Scientist: The target is serine acetyltransferase from Chlorobium limicola.
Target sequence: MNHFADIRHDLETYDGQWGCQGFWVMIVYRFGRWRYTIKSPILRKPFSLIYKLLYKTVQILTGIELPCEVPVGKNFRIDHFGDIIISGYARFGDNCIIRNGVTVGLKNIEEKAAPSIGNNVNIGTGAKLLGNITIGDNVDIGANAVVITSIPDNSLAVGIPAKIIPKKTPATT
Starting minibinder, the first baseline: SKERQKIMLFIVQLEFKLMKFMLEFLKDFVKKAKNSGDPSDDEKKELDKILASLDDLEEIFEDMMDEVEKKLQ

Predicted starting complex, target first:
């Protein structure tokens, strides 16, 4: 089995755009997760060192923090770069998009929990998603929104603090 | 722009070259553990599995570097 076939799929998610910094982050992310298939902790050590060097290099070059501990779904897309901070406690479903300036993290340092994000979530530039909250499926989060409460499926969240507005289903119009 | 795309492709090529260099280091480490140690049959199987995975990753990087080189020409 080719455990790195996901890297080829990542490039397709970025429309073949080798210059997307999000694609660079995904390469390092995939290597980081793969290294845990090495059963021996001693044998894994040099792989973990290489991962940490690659992670720091990519973090410095792109301003994107995506720890390999964060499960992401299919077609995970990071648009643009810079000031993107994703907590290791976060998780994402399928077809999610994040952009520059997005934070997905803790509300406070004493609560080790970050948002659990569903499928088809489109997160605008500069949005802050904080705390032990659940973001449903088919959610759009506006630019610079501050989301500190859970968002149900099929919603738009905008503003500071974010207000939740139901989305219309395609069948109603 | 075309100039930004060209610069970014060059940077991607450098990143792949760095990753390929680190990959060769890891392959040499695993080959040394297999050949210079006295691994059990189970340990040999794990080392071979790791080498196969690293070969797969190297092939992916080589394919991607070839595609980047074509676009830079």
């Amino acid at each position: 089995m080719n455990h790195f076939a996901d890297i080829r799929h990542d490039l397709e998610t970025y429309d073949g755009q080798w210059g997307c910094q999000g694609f660079w982050v995904m390469i390092v992310y995939r290597f980081g997760r793969w290294r845990y298939t090495i059963k021996s902790p001693i044998l894994r050590k040099p792989f973990s060192l290489i991962y940490k060097l690659l992670y720091k290099t990519v973090q410095i070059l792109t301003g994107i923090e995506l720890p390999c501990e964060v499960p992401v779904g299919k077609n995970f897309r990071i648009d643009h770069f810079g000031d993107i901070i994703i907590s290791g406690y976060a998780r994402f479903g399928d077809n999610c998009i994040i952009r520059n300036g997005v934070t997905v993290g803790l509300k406070n340092i004493e609560e080790k929990a970050a948002p659990s994000i569903g499928n088809n979530v489109n997160i605008g530039t500069g949005a802050k998603l904080l705390g032990n909250i659940t973001i449903g499926d088919n959610v759009d989060i506006g630019a610079n929104a501050v989301v500190i409460t859970s968002i149900p499926d099929n919603s738009l969240a905008v503003g500071i603090p974010a207000k939740i507005i139901p989305k219309k289903t395609p069948a109603t119009t | 722009s075309k100039e930004r795309q060209k610069i970014m492709l060059f940077i991607v090529q450098l990143e792949f070259k760095l990753m390929k260099f680190m990959l060769e280091f890891l392959k040499d480490f695993v080959k040394k553990a297999k050949n210079s140690g006295d691994p059990s049959d189970d340990e040999k199987k794990e080392l071979d599995k790791i080498l196969a995975s690293l070969d797969d990753l190297e092939e992916i990087f080589e394919d991607m570097m070839d595609e980047v080189e074509k676009k830079l020409q």
The structures and the direction of every binding change here are computational predictions, and no measurement has confirmed them. The first mutant carries L57→K. What does that substitution do?

Colleague: L57 is on the binder's helix 2, where it rests against the target's F4. The mutant underperforms the baseline in silico, so L57 stays. K57 still reaches F4 and also touches the target's W34, but the binder's D63 loses its salt bridge with the target's R8. The likely reason is that a charged lysine suits this greasy, aromatic patch less well than leucine.

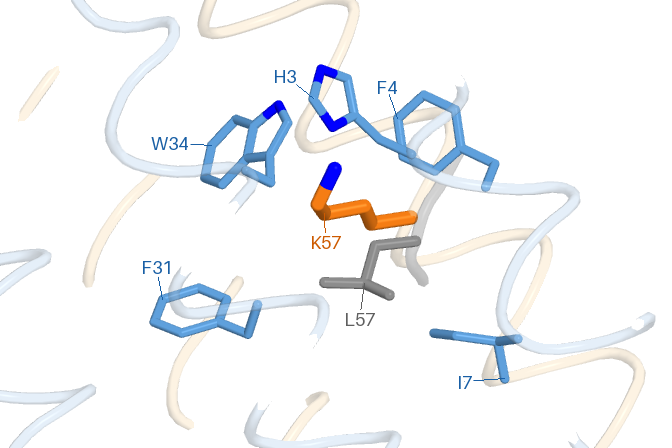
Close-up of L57→K, with the old side chain gray, the new one orange and the target's H3, F4, I7, F31 and W34 blue. Only one of the repeated predictions is pictured each time, with dashes for its possible hydrogen bonds; some don't hold up in repeat predictions, and the text doesn't count them.

Scientist: Next is M22→L, on helix 1. What does M22 touch, and does leucine replace it?

Colleague: M22 lies against the target's I50 and L54. Predicted affinity is about the same, and the baseline is kept. L22 holds both contacts. Further along, the binder's M8 and I11 lose the target's W24, while S53 gains an H-bond to the target's W34. Both side chains are nonpolar and similar in size, which probably explains the even result.

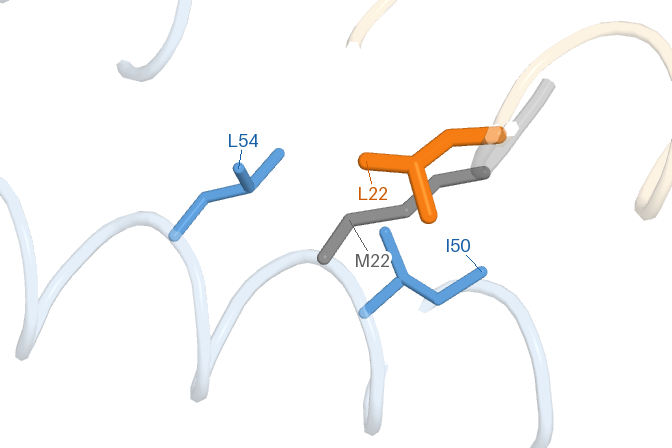
Close-up of M22→L beside the target's I50 and L54.

Scientist: Now a double mutant, L26→W + L54→V. What do those two leucines do in the baseline?

Colleague: L26, on helix 1, fills a pocket formed by the target's F31, P46, F47 and I50. The binder's own L54, on helix 2, sits against the target's W34 and F47. Together the substitutions are predicted to impair binding severely, so neither is carried forward. W26 loses F31, and neighbouring F29 loses the target's L43. V54 keeps both of its contacts. Tryptophan's bulk may be the problem, but this pair can't separate the two effects.

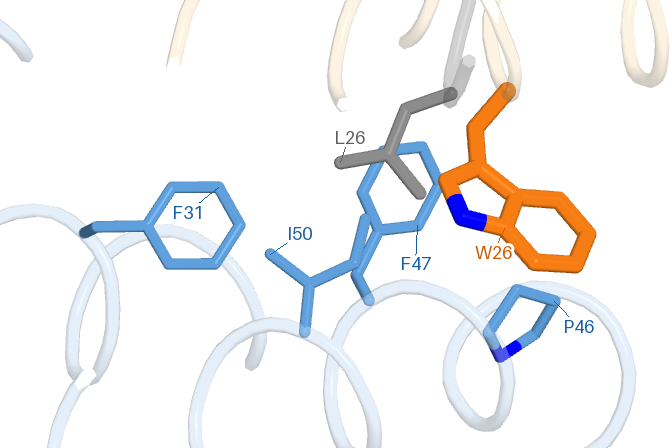
Close-up of L26→W with the target's F31, P46, F47 and I50.

Scientist: What about D56→N, which removes a negative charge from helix 2?

Colleague: D56 makes no lasting contact with the target. The substitution is predicted to be harmless, neither gain nor loss, and the baseline remains. N56 only grazes the target's N2 and F4, while several helix 1 contacts around the target's W18 and W24 rearrange. A position this lightly involved probably has little influence on binding.

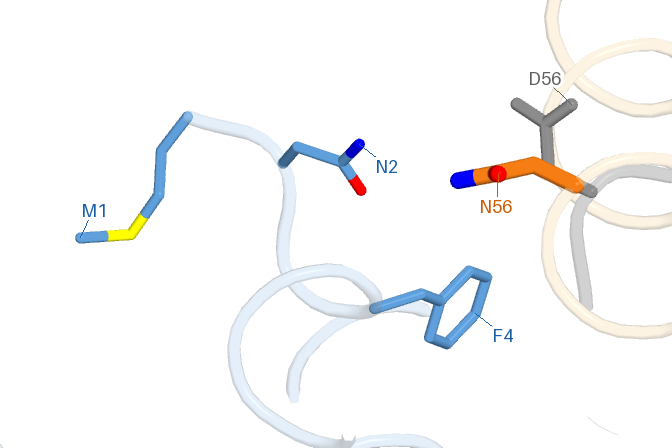
Close-up of D56→N near the target's M1, N2 and F4.

Scientist: The next mutant combines E15→R + I60→T. Where do those residues sit?

Colleague: E15 is on helix 1 and just brushes the target's V58. I60 is on helix 2, against the target's F4 and R8. Predicted affinity is lower for the pair, and the baseline doesn't change. R15's side chain gains an H-bond to the backbone of the target's G19 and lies on W24, yet T60 keeps only R8. Losing greasy contact with F4 is a plausible cost, though neither substitution can be blamed on its own.

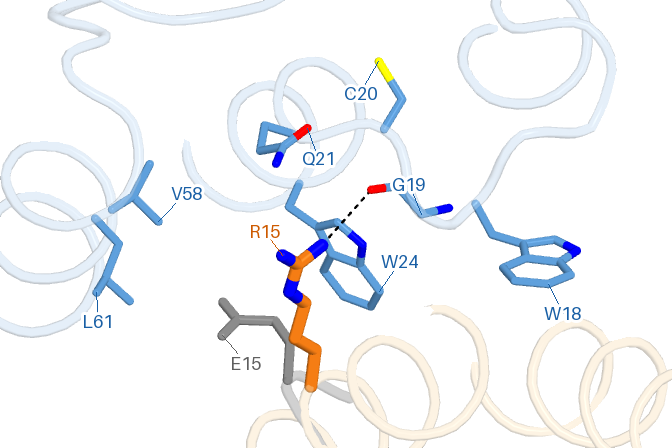
Close-up of E15→R with the target's W18, G19, C20, Q21, W24, V58 and L61.

Scientist: Then E46→W + V68→Q, both on helix 2. What are they replacing?

Colleague: E46's side chain H-bonds to the backbone of the target's K39 and S40 and also lies along K39. V68 covers the target's W18. This mutant falls far below the baseline in silico, and both substitutions are dropped. W46 still touches K39 but makes neither H-bond; Q68 remains on W18. Replacing an acid next to a lysine with a neutral ring is a likely cost, but glutamine's share is unknown.

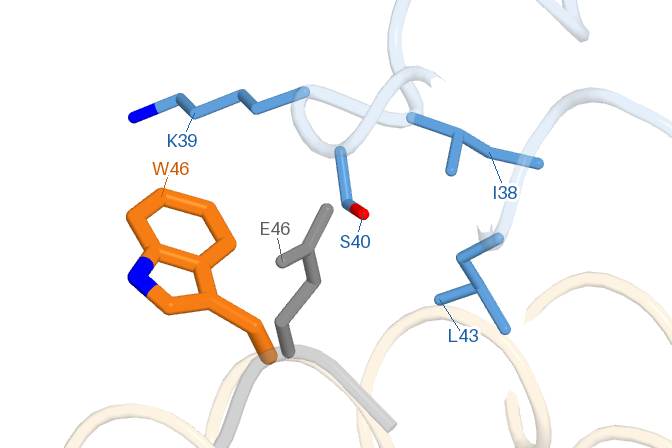
Close-up of E46→W with the target's I38, K39, S40 and L43.

Scientist: How does V12→T fare? It puts a hydroxyl on helix 1.

Colleague: V12 touches two of the target's tryptophans, W18 and W24. The prediction shows no real change, so the baseline stands. T12 keeps W24 and gives up W18. Threonine is close to valine in size, which may be why the site accepts it.

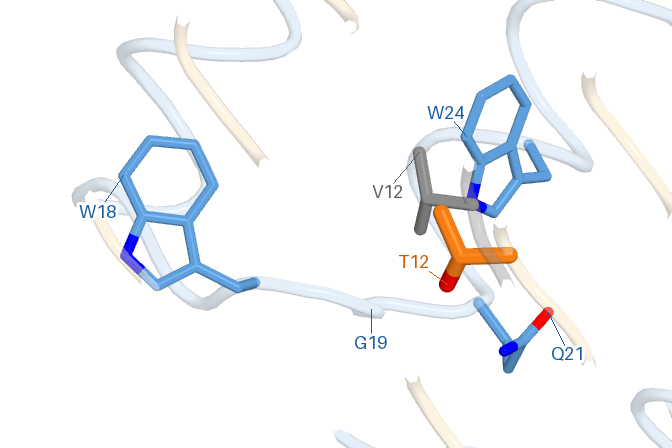
Close-up of V12→T with the target's W18, G19, Q21 and W24.

Scientist: F25→P places a proline within helix 1. Does F25 contact the target?

Colleague: Not in any lasting way. The mutant outperforms the baseline in silico, and P25 is carried forward. The proline makes no lasting contact either, and M8 even loses the target's W24. The contacts therefore don't explain the gain, which is surprising because proline usually fits poorly inside a helix.

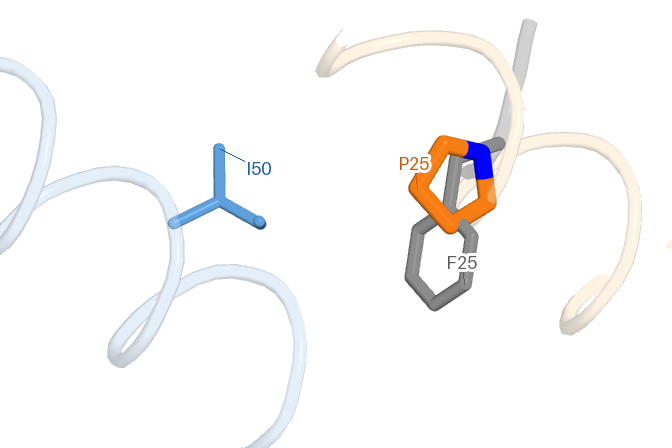
Close-up of F25→P with the target's I50.

Scientist: With P25 in the baseline, consider I50→L + M64→N. What do the old side chains touch?

Colleague: Both are on helix 2. The binder's I50 meets the target's W34, I38 and F47, and M64 meets the target's I7 and F23. The pair is predicted to be very harmful, and the baseline holds. Neither new side chain is placed reliably, so their contacts can't be read. A polar asparagine among greasy target residues is one plausible cause, but the leucine may contribute too.

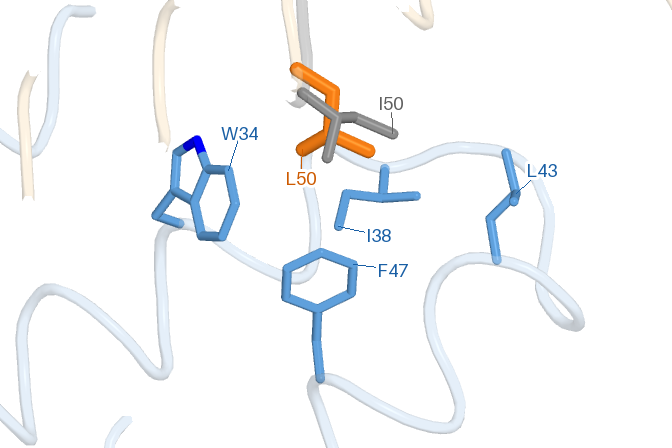
Close-up of I50→L with the target's W34, I38, L43 and F47.

Scientist: What if F29→W enlarges the ring on helix 1?

Colleague: F29 lies on the target's L43 and P46. Predicted affinity barely differs, so F29 remains. W29 keeps both contacts; nearby, M19 and L23 pick up the target's F31 as L26 lets it go. The site seems to accept either aromatic ring, presumably because both offer a broad nonpolar face.

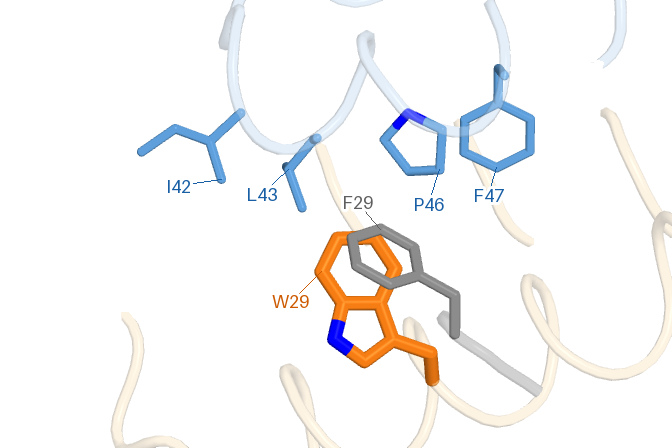
Close-up of F29→W with the target's I42, L43, P46 and F47.

Scientist: M22→L returns, now paired with M64→F. What do the two methionines contact in this baseline?

Colleague: M22 touches the target's I50, and M64 touches the target's I7 and F23. The double mutant is predicted to improve binding, and both substitutions join the baseline. L22 now rests on the target's L54, while F64 reaches I7, R8, L11 and F23. The broader contact of an aromatic ring may help. M22→L made little difference in the earlier baseline, which points towards F64 without proving its share.

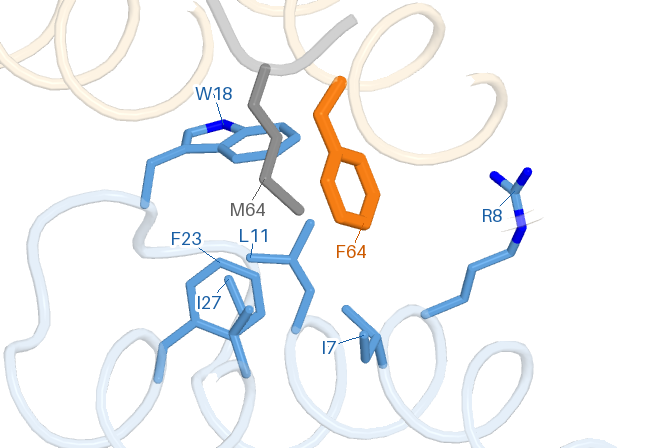
Close-up of M64→F with the target's I7, R8, L11, W18, F23 and I27.

Scientist: So P25, L22 and F64 are all in place. What does L26→W do by itself?

Colleague: L26 still fills the pocket of the target's F31, P46, F47 and I50. The substitution is predicted to be strongly harmful, and L26 stays. W26 loses F31, and F29 loses the target's L43, the same local changes seen when it was paired with L54→V. Here tryptophan is isolated, and its size is the likely difficulty.

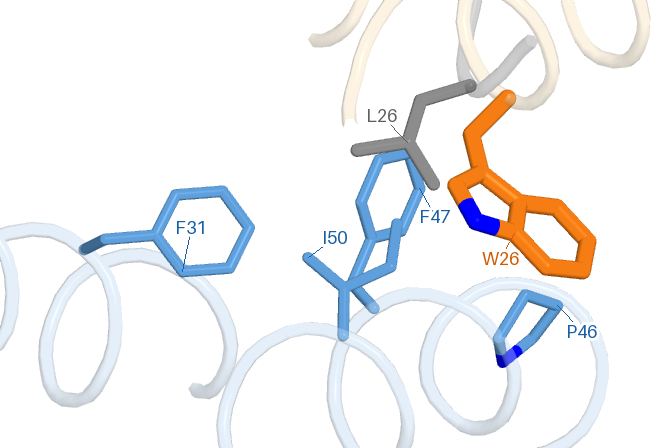
Close-up of L26→W, tested alone, with the target's F31, P46, F47 and I50.

Scientist: E46→D + L47→A shortens two neighbours on helix 2. What is at stake there?

Colleague: E46 holds the backbone of the target's K39 and S40 through side-chain H-bonds, and L47 covers the target's L43. The mutant performs on a par with the baseline in silico, which is left unchanged. D46 retains the H-bonds and its contact with K39, whereas A47 has only a marginal touch on L43. Keeping the acid probably matters more than its length.

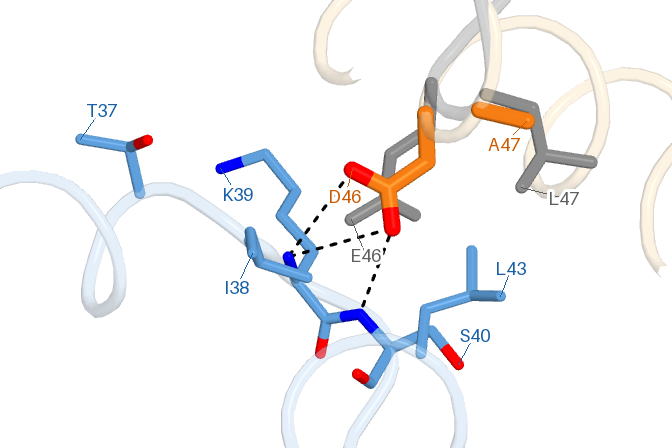
Close-up of E46→D and L47→A with the target's T37, I38, K39, S40 and L43.

Scientist: Now L26→Q + S53→N. What does S53 contribute alongside L26?

Colleague: S53, on helix 2, touches the target's W34 and H-bonds to it. L26 has its usual four neighbours: F31, P46, F47 and I50. The pair underperforms in silico, so both original residues are retained. Q26 loses F31; N53 loses the H-bond but gains contact with the target's F4. The binder also shifts on the target. Polar glutamine in a greasy pocket is a plausible cost, though the two effects remain entangled.

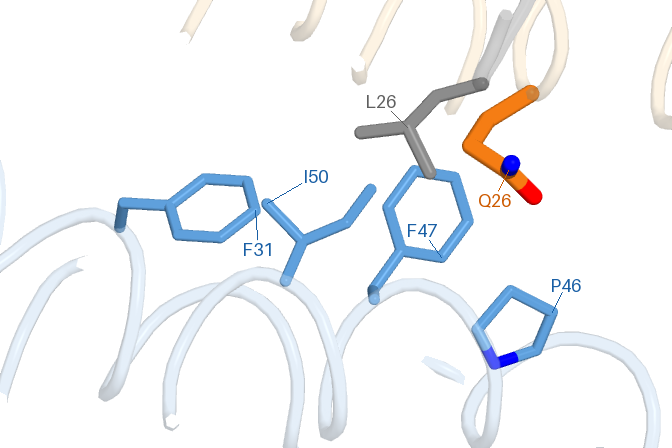
Close-up of L26→Q with the target's F31, P46, F47 and I50.

Scientist: F16→M replaces a ring with a flexible chain on helix 1. What does the ring touch?

Colleague: It sits against the target's W18 and W24. Predicted affinity is lower with methionine, and F16 is kept. M16 holds W24 but not W18. Elsewhere, F64 loses the target's I7 and R8, and V68 loses W18. An aromatic side chain probably suits this tryptophan-rich patch better.

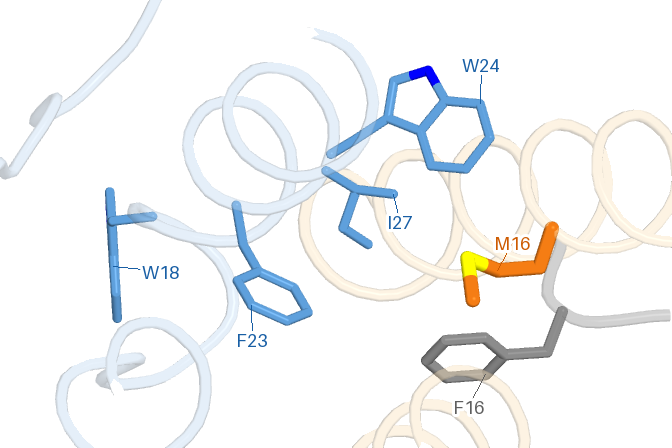
Close-up of F16→M with the target's W18, F23, W24 and I27.

Scientist: F61→M makes the same kind of exchange on helix 2. What does F61 touch?

Colleague: F61 rests on the target's I27. This substitution is predicted to be helpful, and M61 enters the baseline. M61 has only a slight touch on I27, so the local contact doesn't explain the gain. On helix 1, M8 and I11 regain the target's W24 and L9 regains W18, although V12 loses W18. Whether those changes cause the improvement is unclear.

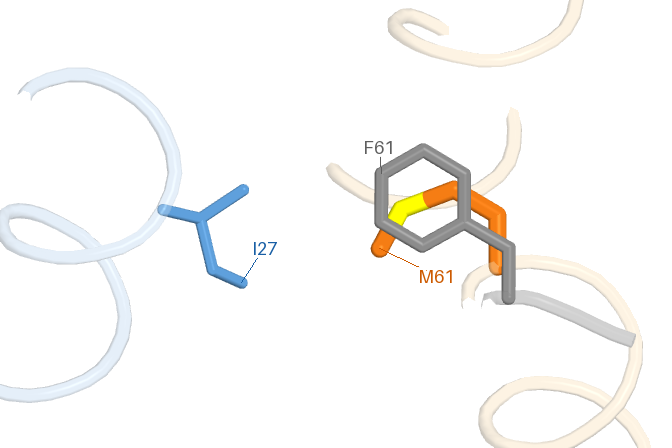
Close-up of F61→M with the target's I27.

Scientist: What follows from S53→P in this baseline?

Colleague: S53 touches the target's F4 and W34 and H-bonds to W34. The mutant is much worse than the baseline in silico, so S53 stays. P53 still touches both residues but loses the H-bond, and the binder shifts: M8, L9 and I11 leave the target's W18 and W24. Proline has no hydroxyl to replace serine's, which may contribute to the loss.

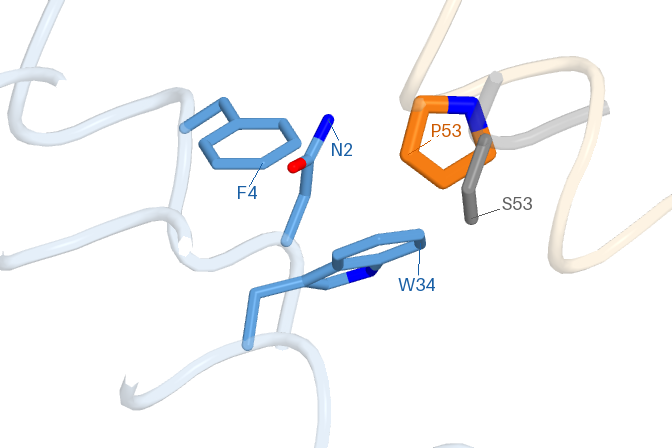
Close-up of S53→P with the target's N2, F4 and W34.

Scientist: And L18→R + F29→L, both on helix 1?

Colleague: L18 touches the target's L54, and F29 touches the target's L43 and P46. Binding is predicted to suffer badly, and neither substitution is kept. R18 H-bonds to the target's T57, while L29 keeps only P46. The binder shifts again, and M8, L9 and I11 lose the tryptophans. A charge replacing a greasy contact is a likely cost, but the pair leaves leucine's part open.

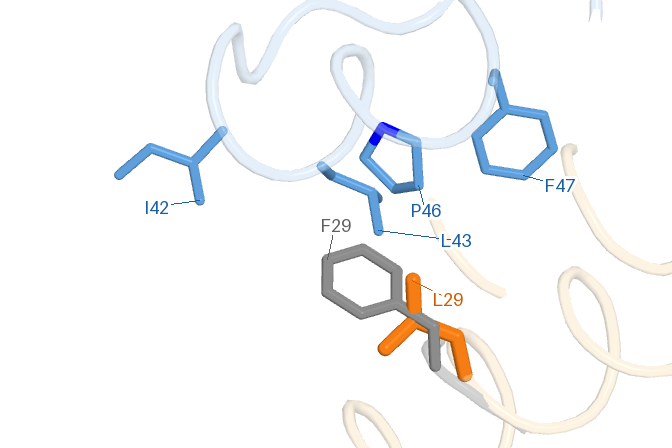
Close-up of F29→L with the target's I42, L43, P46 and F47.

Scientist: Which design comes out best overall?

Colleague: The last baseline, with M22→L, F25→P, F61→M and M64→F. It is predicted to bind far better than the starting design.
Final sequence: SKERQKIMLFIVQLEFKLMKFLLEPLKDFVKKAKNSGDPSDDEKKELDKILASLDDLEEIMEDFMDEVEKKLQ

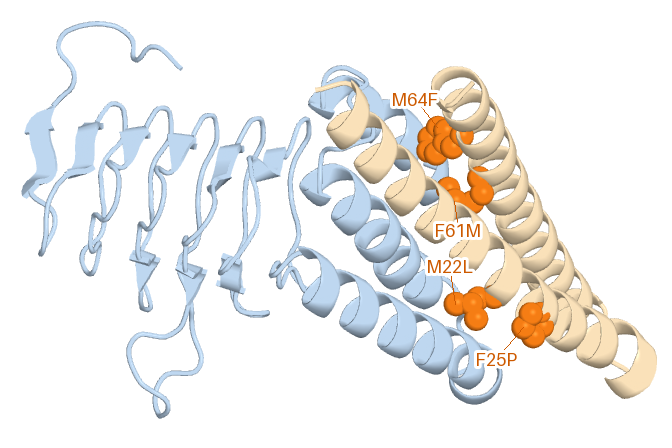
The whole final complex, with the target pale blue, the binder pale orange and the side chains that differ from the start shown as orange spheres.

Scientist: What, then, does this target want from a binder?

Colleague: The predictions favor two helices with a mostly greasy face. On helix 1, M8, L9, I11, V12 and F16 cover the target's W18 and W24. Position 16 favors phenylalanine over methionine, while 12 accepts valine or threonine. Further along, position 22 takes methionine or leucine, 26 wants leucine, and 29 accepts phenylalanine or tryptophan.

On helix 2, position 46 favors an acid that can H-bond to the backbone at the target's K39. Position 57 wants a greasy side chain near F4, and serine suits 53, beside W34. D63 can pair with R8. Phenylalanine at 64 looks favorable, though it was tested only alongside M22→L, and methionine is preferred at 61.

What to avoid is tryptophan at 26, lysine at 57 and proline at 53. Polar or charged replacements at 18, 26, 60, 64 and 68 appear only in losing pairs, so caution there is reasonable but unproven. Proline at 25 is favored for reasons the contacts don't show, so it shouldn't become a general rule for helices.